# A nanobody against 7,8-dihydroneopterin aldolase

The nanobody covers a patch of 7,8-dihydroneopterin aldolase where a tyrosine, a phenylalanine and a leucine lie among lysines and glutamates, on a surface built from strands, loops and helices.

Target sequence: MASSKSQCLGLGVFVILFSQVFSHTLAQAEATNPAEVEYSDKLILRGFTFYGFHGYAEEERKLGQKFLVDIDAWVDLKPAGKSGNTSDAVDYLKIYKVAKEVLEGPAFNILEHVVEKIATTVLTNHKKISAVRVKVVEPNVAIQDPIKYIGVEILRRRSDLLE

Starting nanobody: QVQLQESGGGLVQAGGSLRLSCTTSGRTSSIAVVSWFRQAPGEEREFVGAINWGSGNTYYADSVKGRFTISRDNAKNTFYLQMNSLKTEDTAVYYCAALTWDKTAVSPKDFYWGQGTQVTVSS

Predicted starting complex, target first:
């Protein structure tokens, strides 16, 4: 708001009206974030639930926990959308399978490792994916109300695979 | 709404083998995990192992890893605990327990429990 007012104050009525209209129609339409600007298209995977034994607490290791997983995978969807061929698309069921194998596989001590393993595996397996966002939450934690869940969410780009 | 019944317990000599069964009934499609626990007299209930309903992946306590195996027969809604190389320390009442997807908390009180089956390992 303050920077918008500064811009309008220097240029008169025409610029103010033009700036207000452009602000509503052009605001952040051309985001410059490299991960989102070139390929803003994404696959959306929401609401996966898995039972696993991740965590360092004794109860987590012995009773297990239910984990909710959301994934966004940034990939150019135009080739598949134009051709209609499955060979041009990233198979989102394979992304789901990665999450399933990690969450239902050997236990990790912390959720940060869980989300990292999912993200790096998805990027490694799917060269067309430029970035992936992974969110894992534990809705059932040994923390008293009013907390509904605890979790981690990361964004990893292909460049992150270089260490 | 899930019922569990253990069977197959009994007396066995050390070094021997025994297979326990856990038959599930009721709303079994809602099961997320089936776990085995055991309790020796005067001791707290101890985790033995678990099987994930969806994936079939298994998890074991260190004290039984390599000796005990959990498996399932989906056609019969039956889960098994195969116990090999039994030791006198394995003497306990063995319980199967299930947690369902509708449970929001994961504590011992949220599991459905069987009544238990006695396993006695003699020297």
């Amino acid at each position: 708001m303050a920077s918008s007012k500064s811009q309008c104050l220097g240029l008169g009525v025409f610029v103010i009206l033009f700036s207000q209209v452009f602000s509503h129609t052009l605001a952040q339409a051309e985001a410059t974030n490299p991960a989102e600007v070139e390929y803003s298209d994404k696959l959306i995977l929401r609401g996966f639930t898995f039972y696993g034994f991740h965590g360092y607490a004794e109860e987590e290791r012995k009773l297990g926990q239910k984990f909710l997983v959301d994934i966004d995978a940034w990939v150019d969807l135009k080739p598949a959308g134009k051709s209609g061929n499955t060979s041009d698309a990233v198979d989102y069921l394979k992304i789901y399978k990665v999450a399933k194998e990690v969450l239902e596989g050997p236990a990790f001590n912390i959720l940060e490792h869980v989300v990292e393993k999912i993200a790096t595996t998805v990027l490694t397996n799917h060269k067309k994916i430029s970035a992936v966002r992974v969110k894992v939450v534990e809705p059932n934690v040994a923390i008293q109300d009013p907390i509904k869940y605890i979790g981690v969410e990361i964004l990893r780009r292909r460049s992150d695979l270089l260490e | 709404q899930v019922q569990l019944q253990e069977s197959g317990g009994g007396l066995v000599q050390a070094g021997g083998s025994l297979r326990l069964s856990c038959t599930t009934s009721g709303r079994t499609s809602s099961i997320a995990v089936v776990s085995w626990f055991r309790q020796a007299p005067g001791e707290e209930r101890e985790f033995v192992g678990a099987i994930n309903w969806g994936s079939g992946n298994t998890y074991y306590a260190d004290s039984v890893k390599g000796r005990f195996t959990i498996s399932r027969d989906n056609a019969k809604n039956t889960f098994y605990l195969q116990m090999n190389s039994l030791k006198t320390e394995d003497t306990a009442v063995y319980y199967c327990a299930a947690l369902t997807w509708d449970k929001t908390a994961v504590s011992p009180k949220d599991f459905y429990w069987g009544q238990g089956t006695q396993v006695t390992v003699s020297s």

Every structure and change in binding here comes from prediction, not measurement. Numbering runs sequentially along each chain, with no antibody scheme. Each trial is compared with the template, the best design so far.

## CDR3 beside the target's strands

Trial 1 swaps L to Y at position 99 and comes out far ahead in the prediction. In CDR3, leucine rests against target Y51, while tyrosine keeps that contact and also reaches target K66. Its broad ring probably covers both the neighbouring ring and the lysine's hydrocarbon stem. Y99 enters the template.

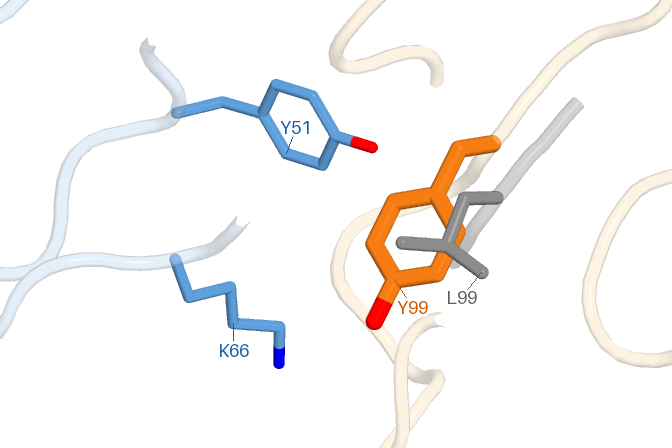
L to Y at position 99, with the old side chain gray, the new one orange, and target Y51 and K66 blue. Here and below, any dashes link polar atoms that lie close in one sampled model; a bond that most other predictions lack is treated as absent in the text.

Trial 2, A to T at position 105, is level by the score. Both side chains only graze target N140, so the added hydroxyl and methyl seem to have little to do. The template keeps alanine.

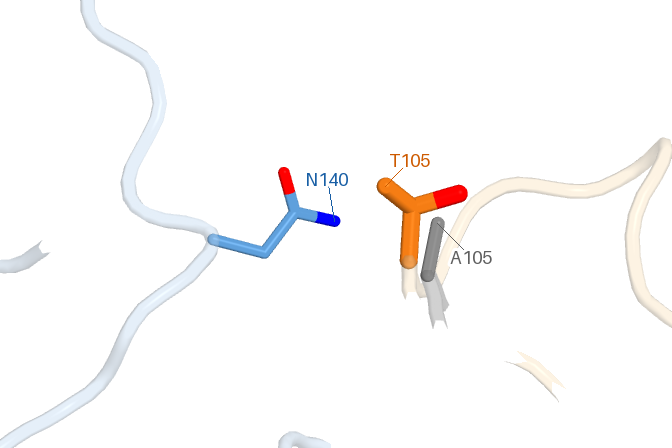
A to T at position 105, with target N140.

## CDR1 and CDR2 around target Y51, F53 and E104

In trial 3, N to L at position 52 is superior by the score. This CDR2 residue gives up a hydrogen bond to the backbone of target Y51 and packs against that residue instead, still touching target E104. Nonpolar contact appears more useful here than the polar bond. L52 is carried forward.

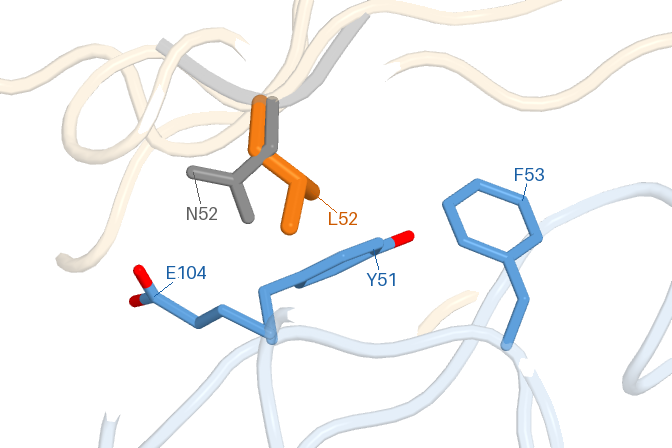
N to L at position 52, with target Y51, F53 and E104.

Trial 4 changes Y to K at position 59 and comes out behind in the prediction. The CDR2 tyrosine lies against target F53 and G105 and hydrogen-bonds to the backbone of E104 and G105. Lysine retains only F53 and meets target R61. Losing the flat ring and bringing two positive charges together could each contribute. Y59 stays.

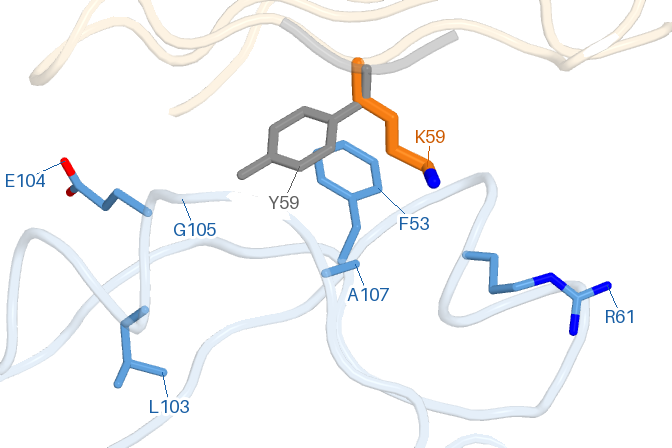
Y to K at position 59, with target F53, R61, E104 and G105.

Trial 5, V to Y at position 33, is inferior by the score. Valine in CDR1 touches target Y51 and F53; tyrosine also reaches L63 and G64, bonding to the L63 backbone. However, binder W101 loses target T49 and F50, and binder Y99 loses target K66. The larger residue may displace CDR3, and valine is retained.

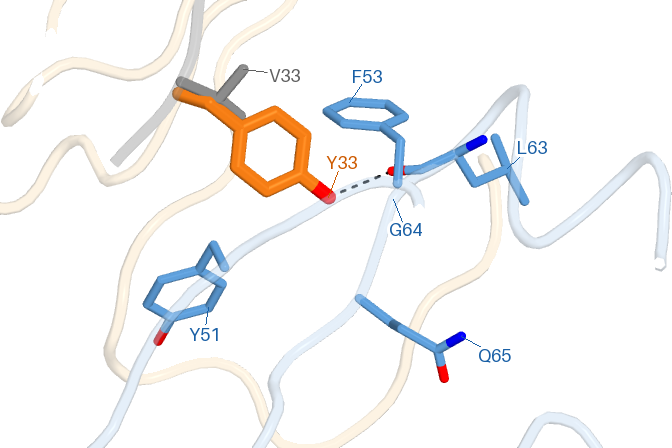
V to Y at position 33, with target Y51, F53, L63 and G64.

With L to F at position 52, trial 6 comes out behind in the prediction. The ring adds target G52 and F53 to leucine's contacts, but binder S55 stops packing against target E104 and binder Y59 loses its bonds to the target backbone. These shifts suggest crowding within CDR2. Leucine remains.

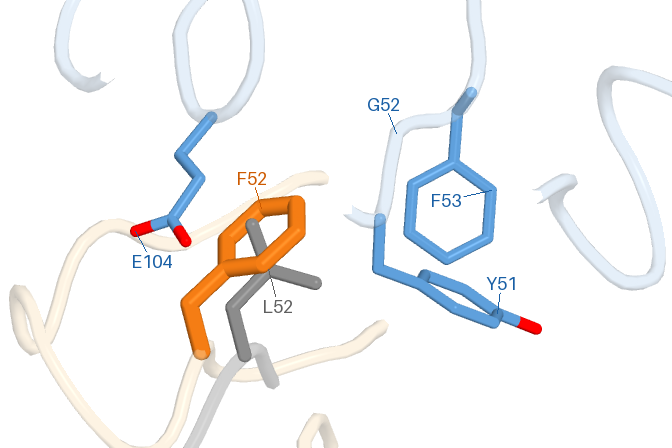
L to F at position 52, with target Y51, G52, F53 and E104.

## The rim at target N140 and E104

Trial 7 repeats A to T at position 105, now alongside L52, and ties in the prediction. Alanine has no stable contact here, whereas threonine settles against target N140. That peripheral contact apparently adds little, and the swap is not kept.

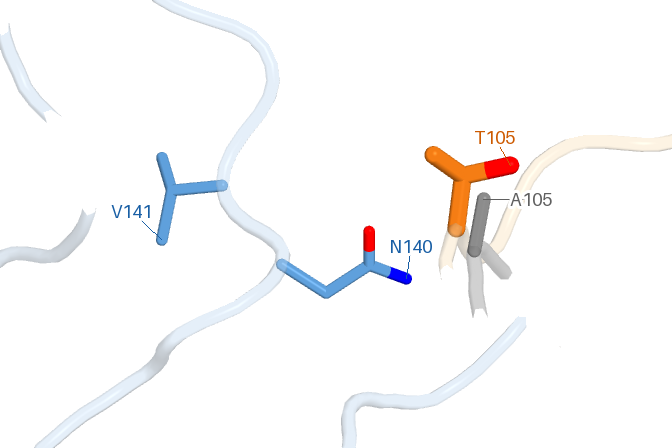
A to T at position 105, with target N140 and V141.

Trial 8 swaps N to S at position 57 and is equivalent by the score. Either CDR2 residue hydrogen-bonds to the backbone of target E104, so the shorter polar group seems to do the same job. The template is unchanged.

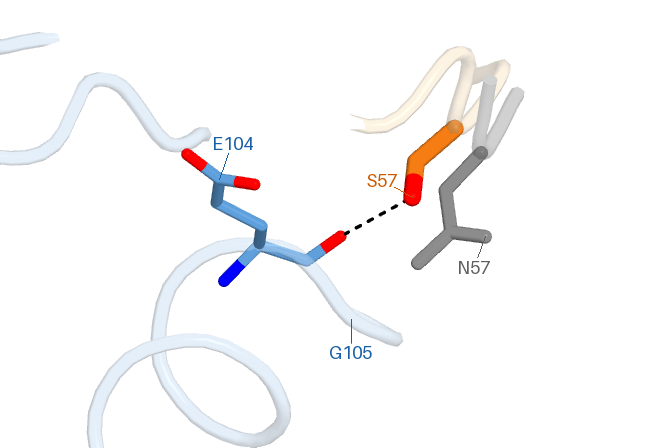
N to S at position 57, with target E104 and G105.

## CDR2 and CDR3 across the aromatic patch

Trial 9 combines A to L at position 50 with L to H at position 52, and comes out even in the prediction. Binder position 50 keeps target F53 and gains Y51, while position 52 loses Y51 and keeps E104. One swap may compensate for the other, though neither is tested alone. Neither is adopted.

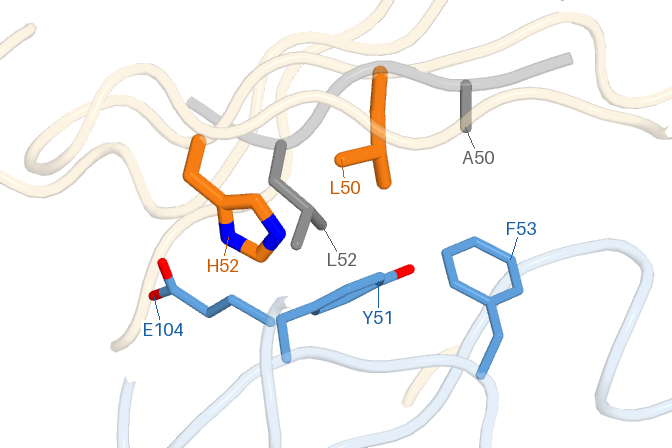
A to L at position 50 and L to H at position 52, with target Y51, F53 and E104.

Trial 10 pairs Y to R at position 99 with W to K at position 101, and is far inferior by the score. Tryptophan spans target T49, F50, Y51 and K66, whereas lysine offers only a backbone hydrogen bond to K66. Arginine bonds to target Y51 and the G64 backbone but leaves K66. Lost aromatic packing and new positive charge near a target lysine are plausible causes. The template keeps both aromatics.

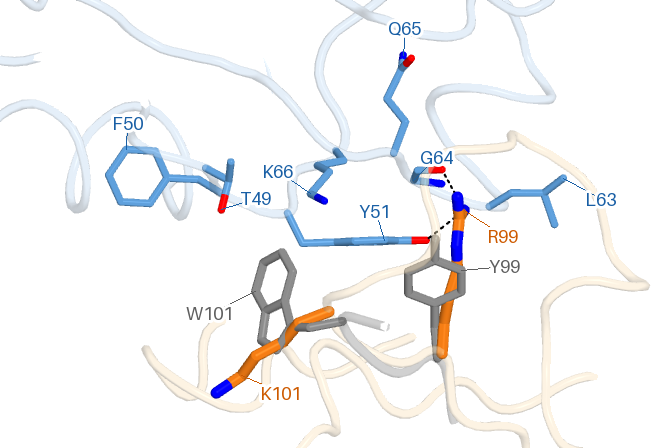
Y to R at position 99 and W to K at position 101, with target T49, F50, Y51 and K66.

In trial 11, Y to F at position 59 draws level in the prediction. Phenylalanine preserves the packing against target F53 and G105 without the hydrogen bonds to the backbone. Set beside the lysine result, this suggests that the ring matters more than the hydroxyl. Y59 stays.

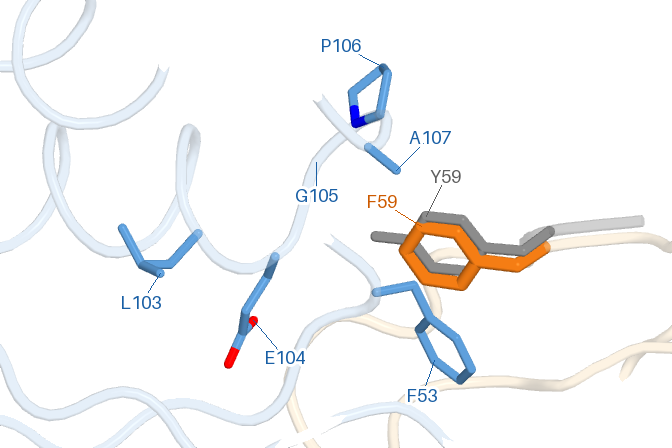
Y to F at position 59, with target F53, E104 and G105.

Trial 12 makes two swaps, L to Y at position 52 and S to V at position 107, and comes out far behind in the prediction. Tyrosine gains target F53 and a bond to the Y51 backbone, while binder Y59 loses its bond to target E104. In CDR3, serine brushes target L63 and valine finds no lasting partner. Crowding at 52 would echo trial 6, but the two effects cannot be separated. Both swaps are dropped.

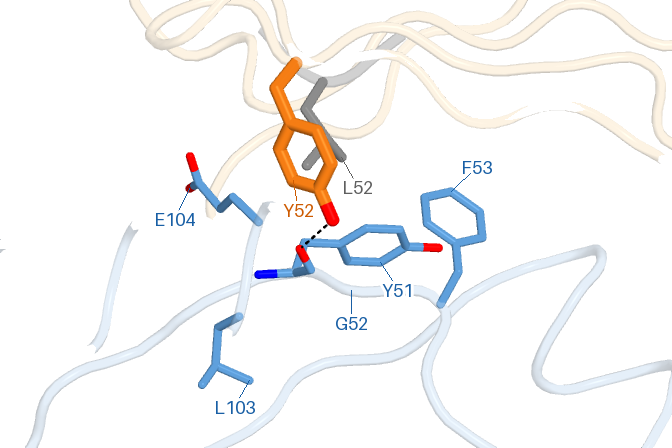
L to Y at position 52, with target Y51, F53 and E104.

Trial 13, Y to R at position 99 with W to T at position 101, is far inferior by the score. Arginine behaves as in trial 10, and threonine holds target K66 only through backbone. Since position 101 is now uncharged, lost aromatic packing or the shared arginine is the likelier common cause. The template stands.

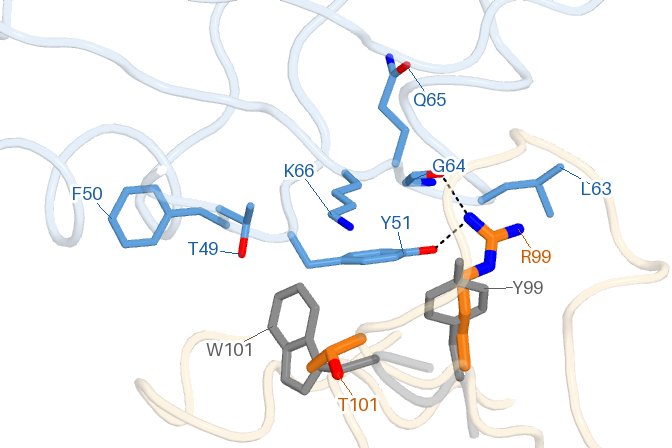
Y to R at position 99 and W to T at position 101, with target T49, F50, Y51 and K66.

## The helices bearing target L63 and K100

Trial 14 joins G to S at position 54 with P to E at position 108, and comes out ahead in the prediction. Serine gives CDR2 a hydrogen bond to target K100, where glycine has no steady contact. Glutamate in CDR3 touches target L63 as proline does, and its charge may suit nearby target K62, although no salt bridge appears. Either swap could be responsible, and both enter the template.

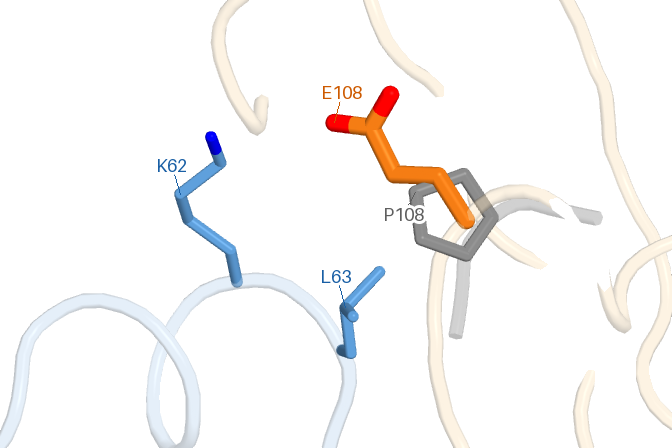
P to E at position 108, with target K62 and L63.

Trial 15, V to M at position 106, matches the template by the score. Valine skims the surface, while methionine lies against target Y51, L63 and Q65. The contacts do not explain why this brings no gain. Valine stays.

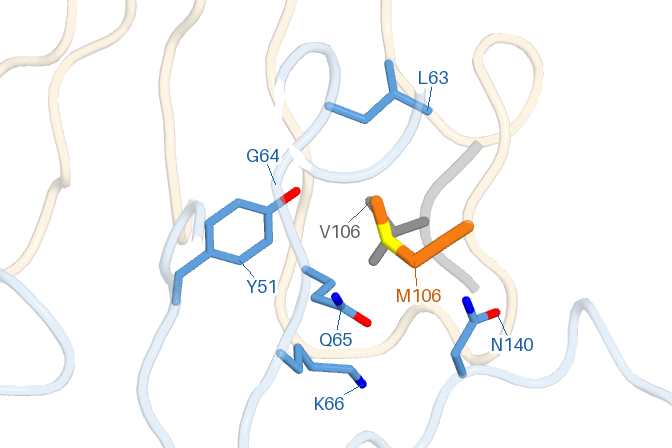
V to M at position 106, with target Y51, L63 and Q65.

In trial 16, V to W at position 106 comes out level in the prediction. Tryptophan spreads over target E59, E60, L63 to Q65, N140 and A142, and bonds to the G64 backbone. Meanwhile binder Y99 loses target K66, so the cost of accommodating the ring may cancel its benefit. The swap is not kept.

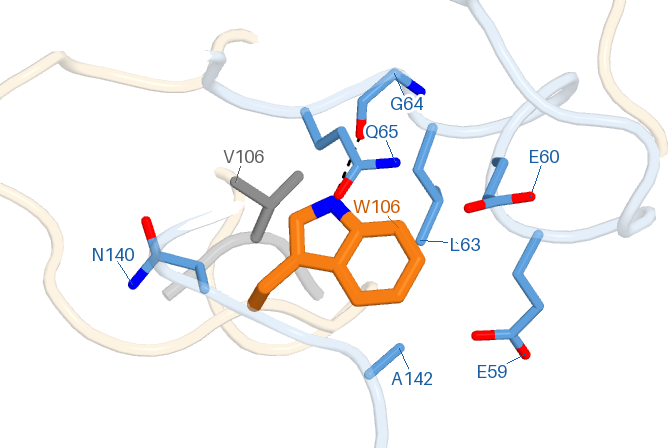
V to W at position 106, with target E59, L63, G64 and N140.

Trial 17 combines T to N at position 104 with F to I at position 111, and is far inferior by the score. Position 104 trades a backbone hydrogen bond to target N140 for packing against it. Isoleucine loses phenylalanine's contact with target L63, and binder Y99 parts from target K66. Uncovering the leucine may be costly, but neither swap is isolated. Both are discarded.

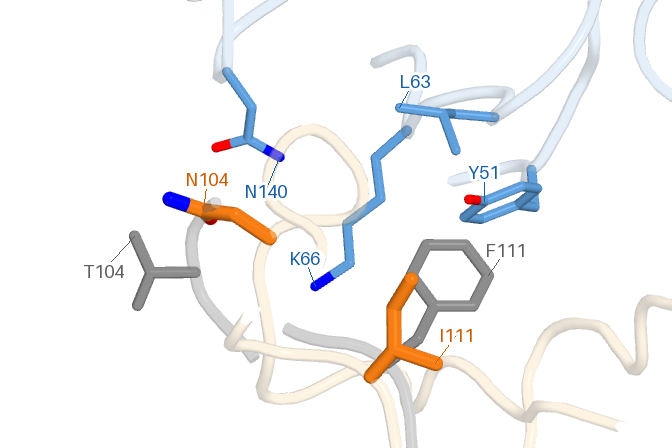
T to N at position 104 and F to I at position 111, with target Y51, L63, K66 and N140.

## The whole interface

The best design is the template from trial 14, carrying L52, S54, Y99 and E108. It comes out far ahead of the start in the prediction, with a confidently modelled interface.

Final nanobody: QVQLQESGGGLVQAGGSLRLSCTTSGRTSSIAVVSWFRQAPGEEREFVGAILWSSGNTYYADSVKGRFTISRDNAKNTFYLQMNSLKTEDTAVYYCAAYTWDKTAVSEKDFYWGQGTQVTVSS

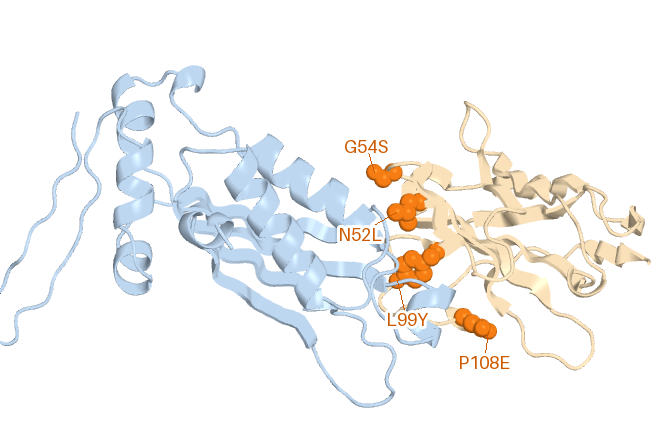
The final complex, with the target pale blue, the binder pale orange and side chains that differ from the start as orange spheres.

The predictions favor nonpolar cover over target Y51, F53 and L63. On the binder, that means tyrosine at 99 beside W101, both against target Y51 and K66, a medium-sized leucine at 52, and either tyrosine or phenylalanine at 59. Binder F37, F47 and F111 complete the cover, although none is tested alone.

Around the rim, the predictions favor serine at binder position 54 together with glutamate at 108, and accept asparagine or serine at 57. Extra contact from 105 or 106 brings no predicted benefit.

The swaps to avoid, by the same predictions, are tyrosine at 33, phenylalanine or probably tyrosine at 52, lysine at 59, polar replacements for both aromatics at 99 and 101, and asparagine at 104 paired with isoleucine at 111. On this surface, a larger side chain seems to help only when its neighbours can keep their own contacts.